# Nanobody changes at a helix and loop of a Sphingobacterium PAP2 phosphatase

The surface covered by this nanobody consisted mainly of a polar helix face and a loop on the target, a PAP2 family phosphatase protein from Sphingobacterium. The effects that follow came from structural modelling, so both poses and outcomes are plausible predictions that no experiment has checked.

Target sequence: MLWKRFFLLFFCWVAYSTGTFGQEVFPQENFDITTLRNIARTRSDTKSHMFRAISDANNYVNIGVPIGLFAVGAINGDKTMRQNALYIGTSTAITAVVNYGIKQLFKRKRPFRKYNNFVAVTQPSGYAFPSGHTSSAFSTAVSLSGVYPKWYVIAPALVWSSSVAYSRMYLGVHYPSDIAAGALLGSGLATGVHLIRK

Starting nanobody: DVQLQASGGGSVQAGGSLRLSCVASQNLDSFDNTGWYRQVPGSQRERVALIGGKNSEYAGSVEGRFTISRDNAKNSIYLQMNNLKPEDSAVYYCRAYSDSSYWGQGTQVTVSS

Predicted complex (target, then binder):
Amino acid sequence: MLWKRFFLLFFCWVAYSTGTFGQEVFPQENFDITTLRNIARTRSDTKSHMFRAISDANNYVNIGVPIGLFAVGAINGDKTMRQNALYIGTSTAITAVVNYGIKQLFKRKRPFRKYNNFVAVTQPSGYAFPSGHTSSAFSTAVSLSGVYPKWYVIAPALVWSSSVAYSRMYLGVHYPSDIAAGALLGSGLATGVHLIRK
Amino acid sequence: DVQLQASGGGSVQAGGSLRLSCVASQNLDSFDNTGWYRQVPGSQRERVALIGGKNSEYAGSVEGRFTISRDNAKNSIYLQMNNLKPEDSAVYYCRAYSDSSYWGQGTQVTVSS
């Protein structure tokens, strides 16, 4: 019951922060673009390859984790593992749908579409807020960590989701505020779905 | 395979100008971004200027002095370097980026004091 109230408050906070019930302006945008310019100064060919690869691998991890757990659970006759796999996949699918909906509400331009003196490493289509890579990575990481709460699961999962999050800023395709909102959305939905399924 | 041919380097006195050219073997629109890098012996290559879509971006040390441009009809990328300083002396490489990096052979720029 307390977790259901926390989940509701989280979604109200997200709605308020996204301007659904308040200001639609992104008042932190000067901080956002300044941070991206500072990160861009650190770019190198090696780092660009690495962060591009981390970013591109995100969907494979989001799909591979629940499929792998389901397959192992099926082979070993482990019903709990199969149910955990379905939870992880469902949490991340819901996160993707909600993230898409929020993008269509706010229509925030990506940094390289708003600022003609800023060049991104890649040029994805669509809107900036919130970061879909980040929300899906955090949904997978948090849902996995919730059903297997061991340090050797939690630590790598959070390192991975944080690396995916940073990669989006490194590539210049998302603002820090897009990343923060995505992380909160993915983590919040994973937690909320976990509590509801019990 | 993508080939990039860089040219236009040379020697010039401080305050002078040079224009670098880079010709690509395929359409520039196939790349996410293109640009110019430079390398002084014993150092890593550093970004000088990037162009991607309608955007251009410069290193702080060259802002206001260098101008990157692109001519899609000629599959060419240019770097106009004005008010050159001795610290601008380096080998300049053009780069195109898509799924990996493709580099030109480099052209030497030497600015004497």
């Amino acid at each position: 019951m307390l977790w259901k109230r926390f989940f509701l408050l989280f979604f109200c906070w997200v709605a308020y922060s996204t301007g659904t019930f308040g200001q639609e302006v992104f008042p932190q945008e000067n901080f956002d673009i300044t941070t991206l310019r500072n990160i861009a100064r650190t770019r190198s060919d090696t780092k660009s390859h690495m962060f591009r690869a981390i970013s591109d691998a995100n969907n494979y991890v989001n799909i591979g984790v629940p499929i792998g757990l389901f397959a192992v659970g099926a082979i070993n006759g482990d019903k709990t593992m199969r149910q955990n796999a379905l939870y992880i996949g469902t949490s991340t699918a819901i996160t993707a749908v909600v993230n898409y909906g929020i993008k269509q509400l706010f229509k925030r331009k990506r940094p390289f579409r708003k600022y003609n003196n800023f060049v991104a490493v890649t040029q994805p289509s669509g809107y900036a807020f919130p970061s879909g890579h980040t929300s899906s990575a955090f949904s997978t990481a948090v849902s996995l960590s919730g059903v297997y709460p061991k340090w050797y699961v939690i630590a790598p999962a959070l390192v991975w989701s944080s690396s995916v999050a940073y990669s989006r800023m490194y590539l210049g395709v998302h603002y820090p505020s897009d990343i923060a909102a995505g992380a909160l959305l993915g983590s919040g939905l994973a937690t909320g779905v976990h509590l509801i399924r019990k | 395979d993508v080939q990039l041919q860089a040219s236009g380097g040379g020697s010039v006195q401080a305050g002078g100008s040079l224009r670098l050219s880079c010709v690509a073997s395929q359409n520039l629109d196939s790349f996410d971004n293109t640009g110019w890098y430079r390398q002084v012996p014993g150092s890593q290559r550093e970004r000088v200027a990037l162009i991607g879509g309608k955007n251009s971006e410069y290193a702080g040390s060259v802002e206001g002095r260098f101008t990157i441009s692109r001519d899609n009809a000629k599959n060419s990328i240019y770097l106009q370097m004005n008010n050159l300083k001795p610290e601008d002396s380096a080998v300049y490489y053009c780069r195109a980026y898509s799924d990996s990096s493709y580099w030109g052979q480099g052209t030497q720029v030497t600015v004497s004091s």

Numbering runs sequentially along each chain, without an antibody scheme. The target's helix presented D45, S48, H49 and R52, and its loop ran from Y115 to Q123. Each mutant was built on the current lead and compared with it.

## CDR1 and CDR3 at the helix

The first change was D32N in CDR1, where the aspartate formed a salt bridge with target R52, rested against T122 and made a backbone hydrogen bond to Q123. It was predicted to weaken binding greatly. No reliable pose emerged, and losing the charge pair may have been too costly in this background.

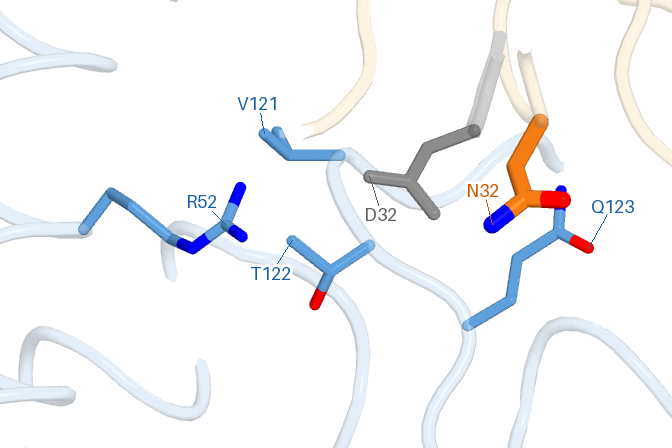
D32N overlaid on the earlier pose near target R52, T122 and Q123, with the old side chain gray, the new one orange and target residues blue. Only one of the repeated predictions is pictured each time, with dashes for its possible hydrogen bonds; some don't hold up in repeat predictions, and the text doesn't count them.

S101T added a methyl group to a CDR3 serine that hydrogen-bonded to target D45. This mutant was a better predicted binder and became the current lead. The threonine bonded to H49 instead, and binder D99 gained a salt bridge with R52, so the branched side chain may have settled CDR3 against the helix.

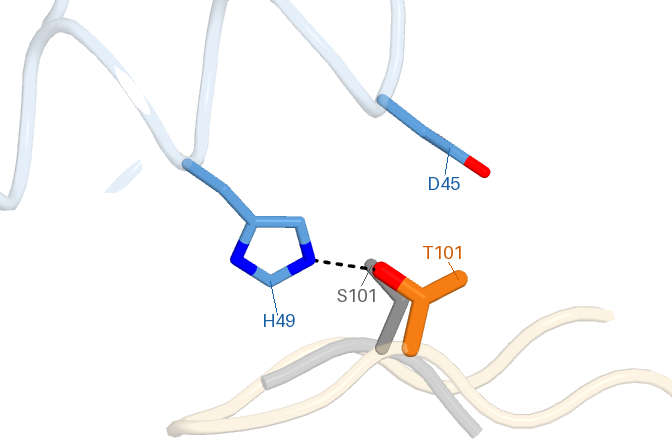
S101T beside target D45 and H49.

R95N replaced the CDR3 arginine that was salt-bridged to target D45. Predicted binding weakened sharply, and the complex could not be placed with confidence. Asparagine is short and neutral, so it probably could neither reach the carboxylate nor balance its charge.

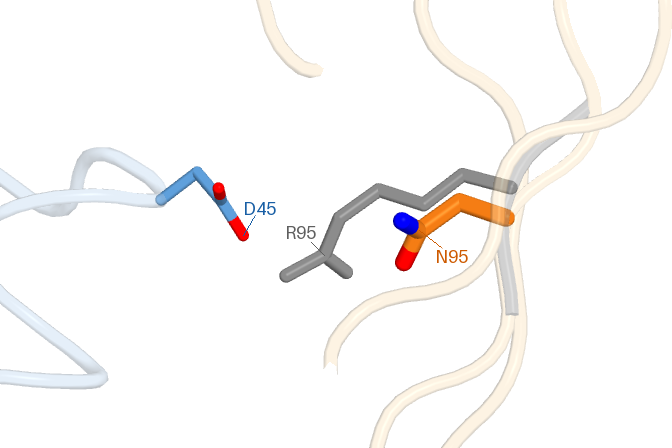
R95N near target D45.

## Contacts around the loop's valines

L50Y changed a CDR2 leucine that lay against target V119. The result was a much poorer predicted binder, without a dependable pose. A rigid ring with a polar tip likely fitted badly where two aliphatic side chains had met.

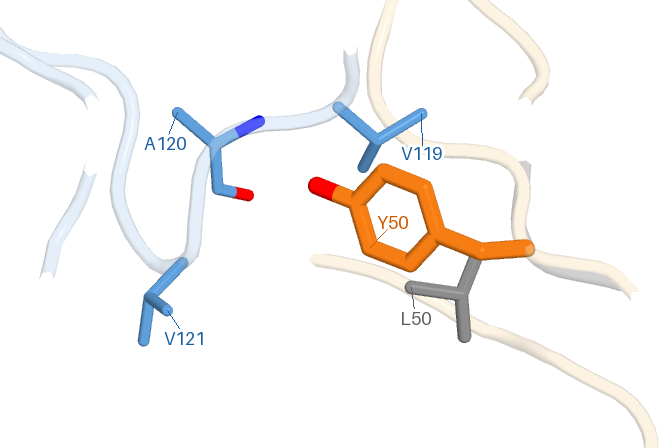
L50Y overlaid on the earlier pose beside target V119, A120 and V121.

In the current lead, CDR3 Y97 nestled against target S48, H49 and V121, spanning helix and loop. Y97R was predicted to weaken binding severely. The model found no convincing arrangement, perhaps because arginine gave up the aromatic surface and brought positive charge close to target R52.

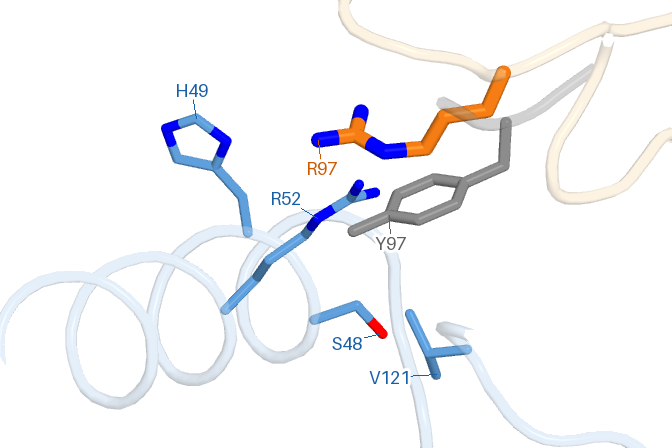
Y97R among target S48, H49, R52 and V121.

## The salt bridges and CDR2

D32N+S56T+R95K altered the aspartate paired with target R52, a CDR2 serine bonded backbone to backbone with N116, and the arginine paired with D45. Together they were predicted to strengthen binding, and all three were carried forward.

N32 hydrogen-bonded to R52 and Q123, T56 kept the backbone bond, and K95 kept the salt bridge. Binder N33 gained contact with V119 but lost its bond to the V121 backbone, while framework R47 lost one to the backbone of target A40. No single change could be credited. Since D32N had fared badly in the starting design, its effect apparently depended on the surrounding residues.

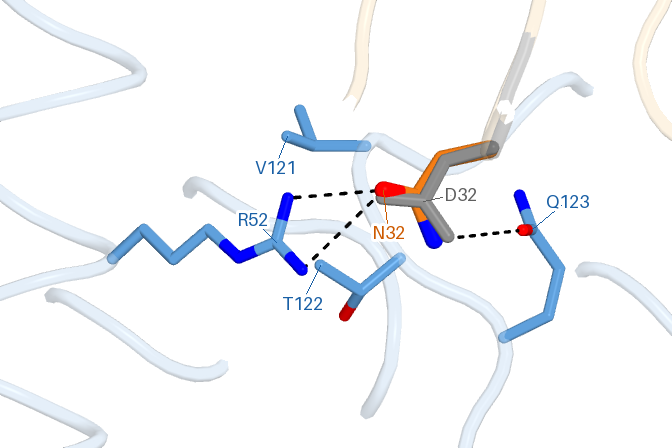
D32N beside target R52, T122 and Q123.

T56D put a carboxylate on the residue whose backbone bonded to target N116. The mutant was a far poorer predicted binder and had no trustworthy pose. A backbone bond does not require a particular side chain, but with serine and threonine both tolerated, the charge may have disturbed this close approach.

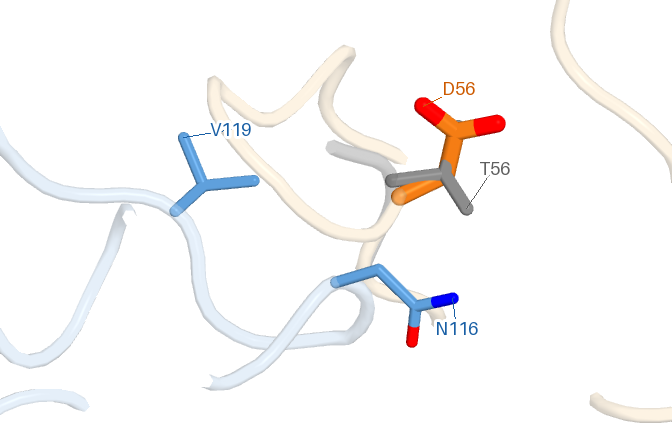
T56D overlaid on the earlier pose near target N116 and V119.

## CDR1 and CDR2 along the loop

N33D+G52M changed a CDR1 asparagine that touched target V119 and bonded to the A120 backbone, along with a CDR2 glycine that only grazed V119. The pair was predicted to weaken binding drastically, leaving the pose uncertain. Charge beside the valines or bulk at position 52 could have been responsible.

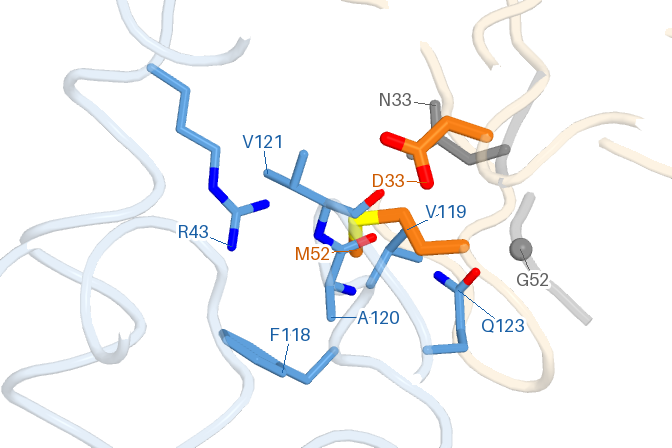
N33D+G52M overlaid on the earlier pose near target V119, A120 and V121.

G52I changed only that glycine at the edge of target V119. Predicted binding was much weaker, with no reliable placement. There was probably too little room for a large, branched side chain.

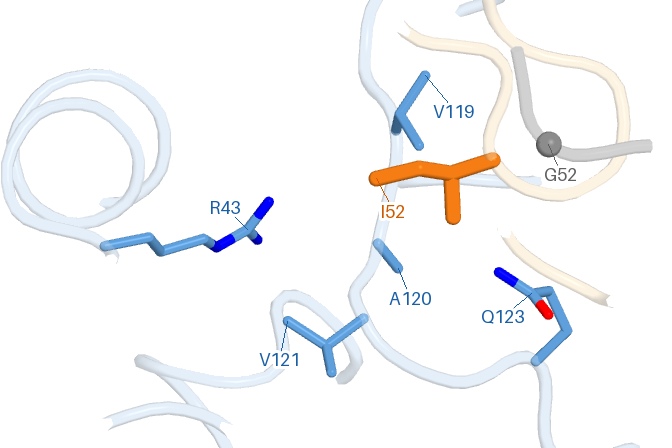
G52I overlaid on the earlier pose near target V119, V121 and Q123.

N33M made the asparagine next to target V119 and A120 nonpolar. Predicted binding was essentially unchanged, so the current lead stayed. Methionine lay against V119 and V121, and that hydrophobic contact may have just offset the lost hydrogen bond.

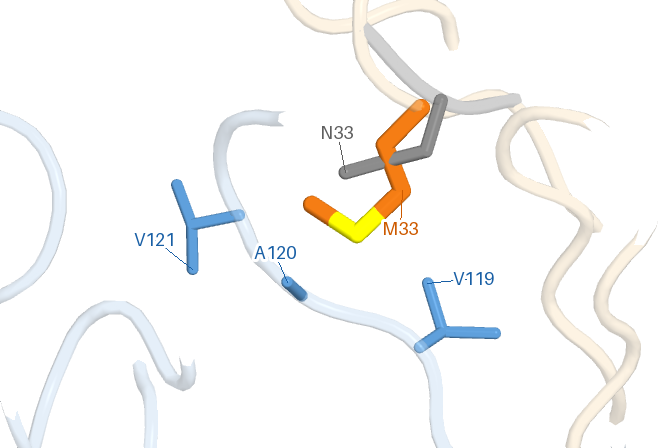
N33M beside target V119, A120 and V121.

E57R reversed the charge of a CDR2 glutamate that leaned on target V119 and hydrogen-bonded to its backbone. This gave a far poorer predicted binder whose pose was unresolved. Glutamate can accept a hydrogen bond from a backbone NH, a role arginine's side chain was unlikely to fill.

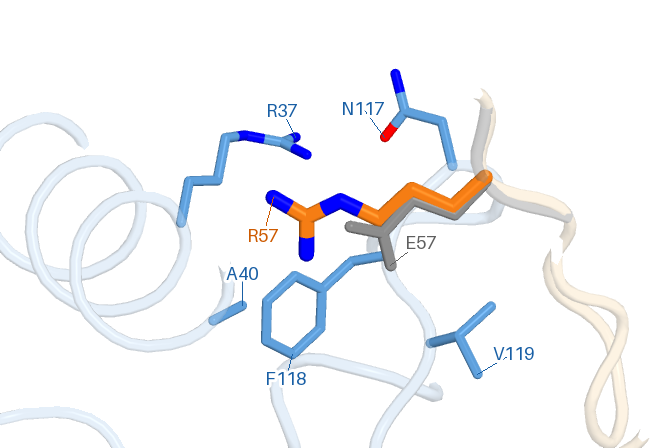
E57R overlaid on the earlier pose near target R37, F118 and V119.

## Hydrogen bonds involving backbone

S98Y enlarged a CDR3 serine whose backbone bonded to target R52. It was predicted to weaken binding heavily, and no credible pose formed. The contact did not explain this directly, although the ring might have displaced the backbone.

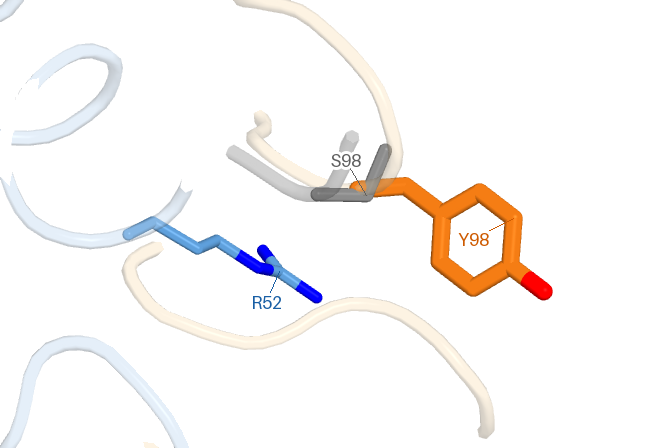
S98Y overlaid on the earlier pose near target R52.

Binder N55 in CDR2 hydrogen-bonded to the backbone of target F112, Y115 and F118 and rested against N116. Trimming it with N55A made a much poorer predicted binder. The model lost confidence in the pose, likely because a methyl group cannot make those bonds.

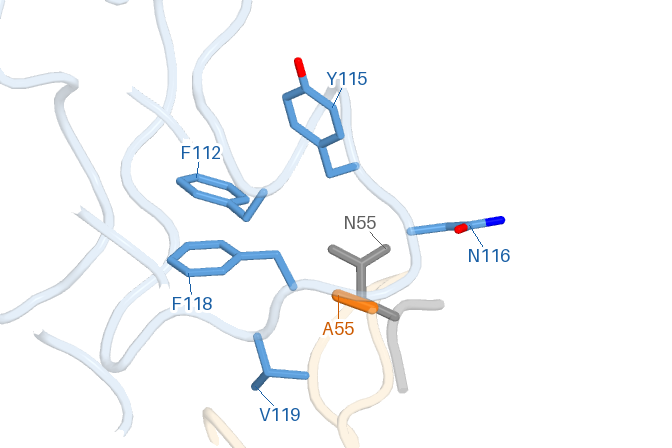
N55A overlaid on the earlier pose near target F112, Y115, N116 and F118.

N55F offered an aromatic ring in place of the same backbone-binding amide. Predicted binding again weakened greatly, with no settled pose. Despite the aromatic target residues nearby, the site seemed to need a polar partner for their backbone.

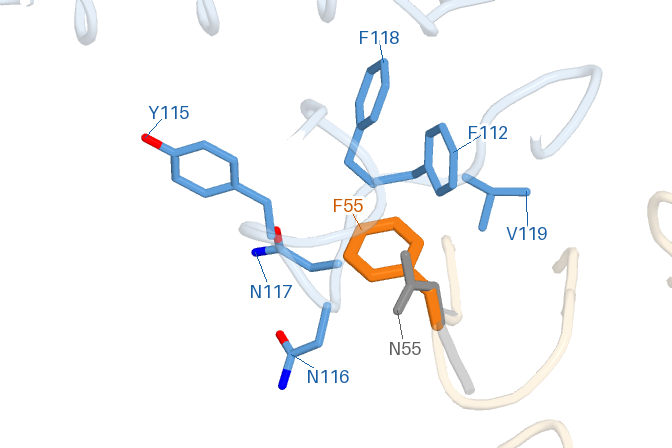
N55F overlaid on the earlier pose near target F112, Y115, N116 and F118.

## Across helix and loop

G52A+D99Y changed the glycine skimming target V119 and the CDR3 aspartate salt-bridged to R52. The combination was a better predicted binder and became the current lead. A52 lightly brushed V119 and Q123, Y99 lay against R52 and made a backbone bond to H49, and binder N33 loosened from V119. An aromatic ring can pair favorably with arginine, and alanine was apparently small enough to fit, but neither change was tested alone.

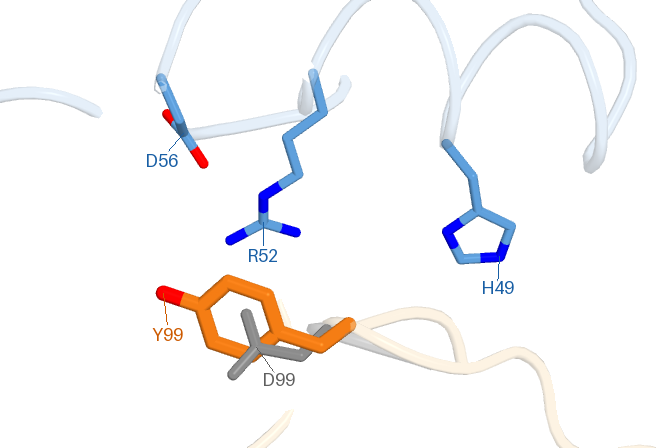
D99Y beside target H49, R52 and D56.

N32R+E57G+T101Y replaced the asparagine bonded to target R52 and Q123, the glutamate bonded to V119, and the threonine contacting D45 and H49. The set was predicted to weaken binding steeply and yielded no dependable pose. Repulsion from R52, loss of the glutamate's bond and crowding at the helix were all possible causes.

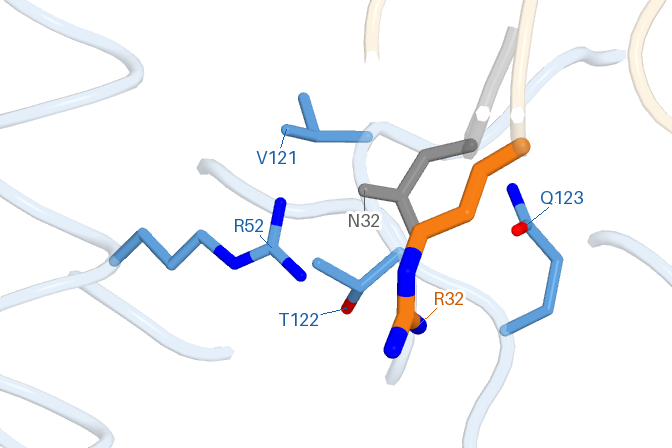
N32R overlaid on the earlier pose near target R52, T122 and Q123.

N33M was then made in the new background, where the asparagine had only faint contact with target V119, A120 and V121. It was predicted to strengthen binding and was kept. Methionine again lay against both valines, but this time there was no hydrogen bond to give up, which may explain the different outcome.

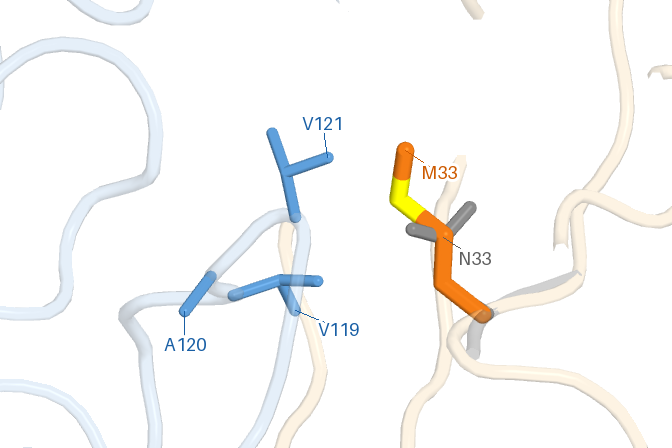
N33M beside target V119, A120 and V121.

N32D+K95R+S100G restored the starting residues in place of the asparagine bonded to target R52 and the lysine paired with D45, and changed a CDR3 serine barely in reach of H49. The mutant was a far poorer predicted binder. Yet D32 and R95 both formed their salt bridges, and G100 still grazed H49. The contacts did not explain the loss, though glycine may have made CDR3 too flexible.

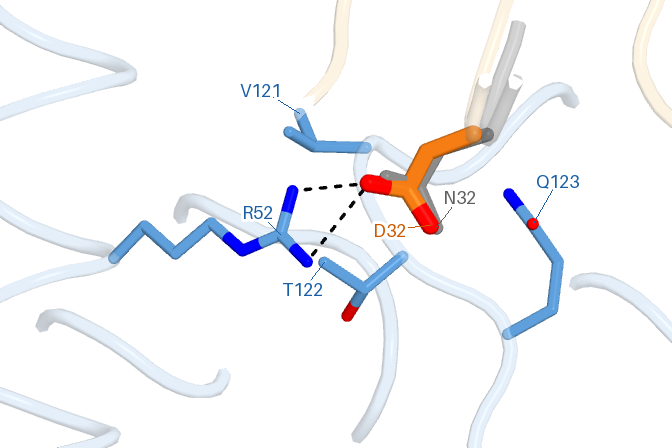
N32D beside target R52, T122 and Q123.

## What this surface wants

The best design carried D32N+N33M+G52A+S56T+R95K+D99Y+S101T. It was a far better predicted binder than the start, with a confidently modelled interface.

Final nanobody: DVQLQASGGGSVQAGGSLRLSCVASQNLDSFNMTGWYRQVPGSQRERVALIAGKNTEYAGSVEGRFTISRDNAKNSIYLQMNNLKPEDSAVYYCKAYSYSTYWGQGTQVTVSS

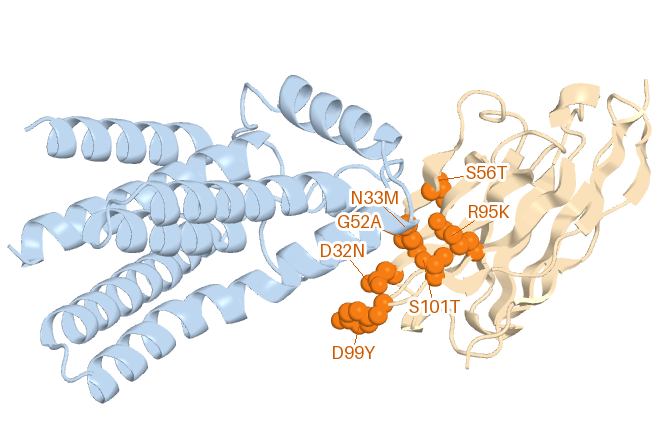
The final complex, with the target pale blue, the binder pale orange and side chains that differ from the start shown as orange spheres.

Along the target's loop, the predictions favor backbone recognition: asparagine at binder position 55, a small neutral hydroxyl residue at 56 and glutamate at 57. Target V119 and V121 suit aliphatic partners, namely leucine at 50 and, depending on the background, methionine at 33. Position 52 should stay as small as glycine or alanine.

At the helix, the predictions favor a long cation at binder position 95 for target D45, tyrosine at 97 spanning helix and loop, serine at 98 and threonine at 101 for H49. Target R52 did not demand an acidic partner, since asparagine at 32 and tyrosine at 99 served well, though each only in combination with other changes.

The predictions argue against large rings at binder positions 50, 55 and 98, bulk at 52, an acid at 56, arginine at 57 or 97, and removing either the amide at 55 or the positive charge at 95.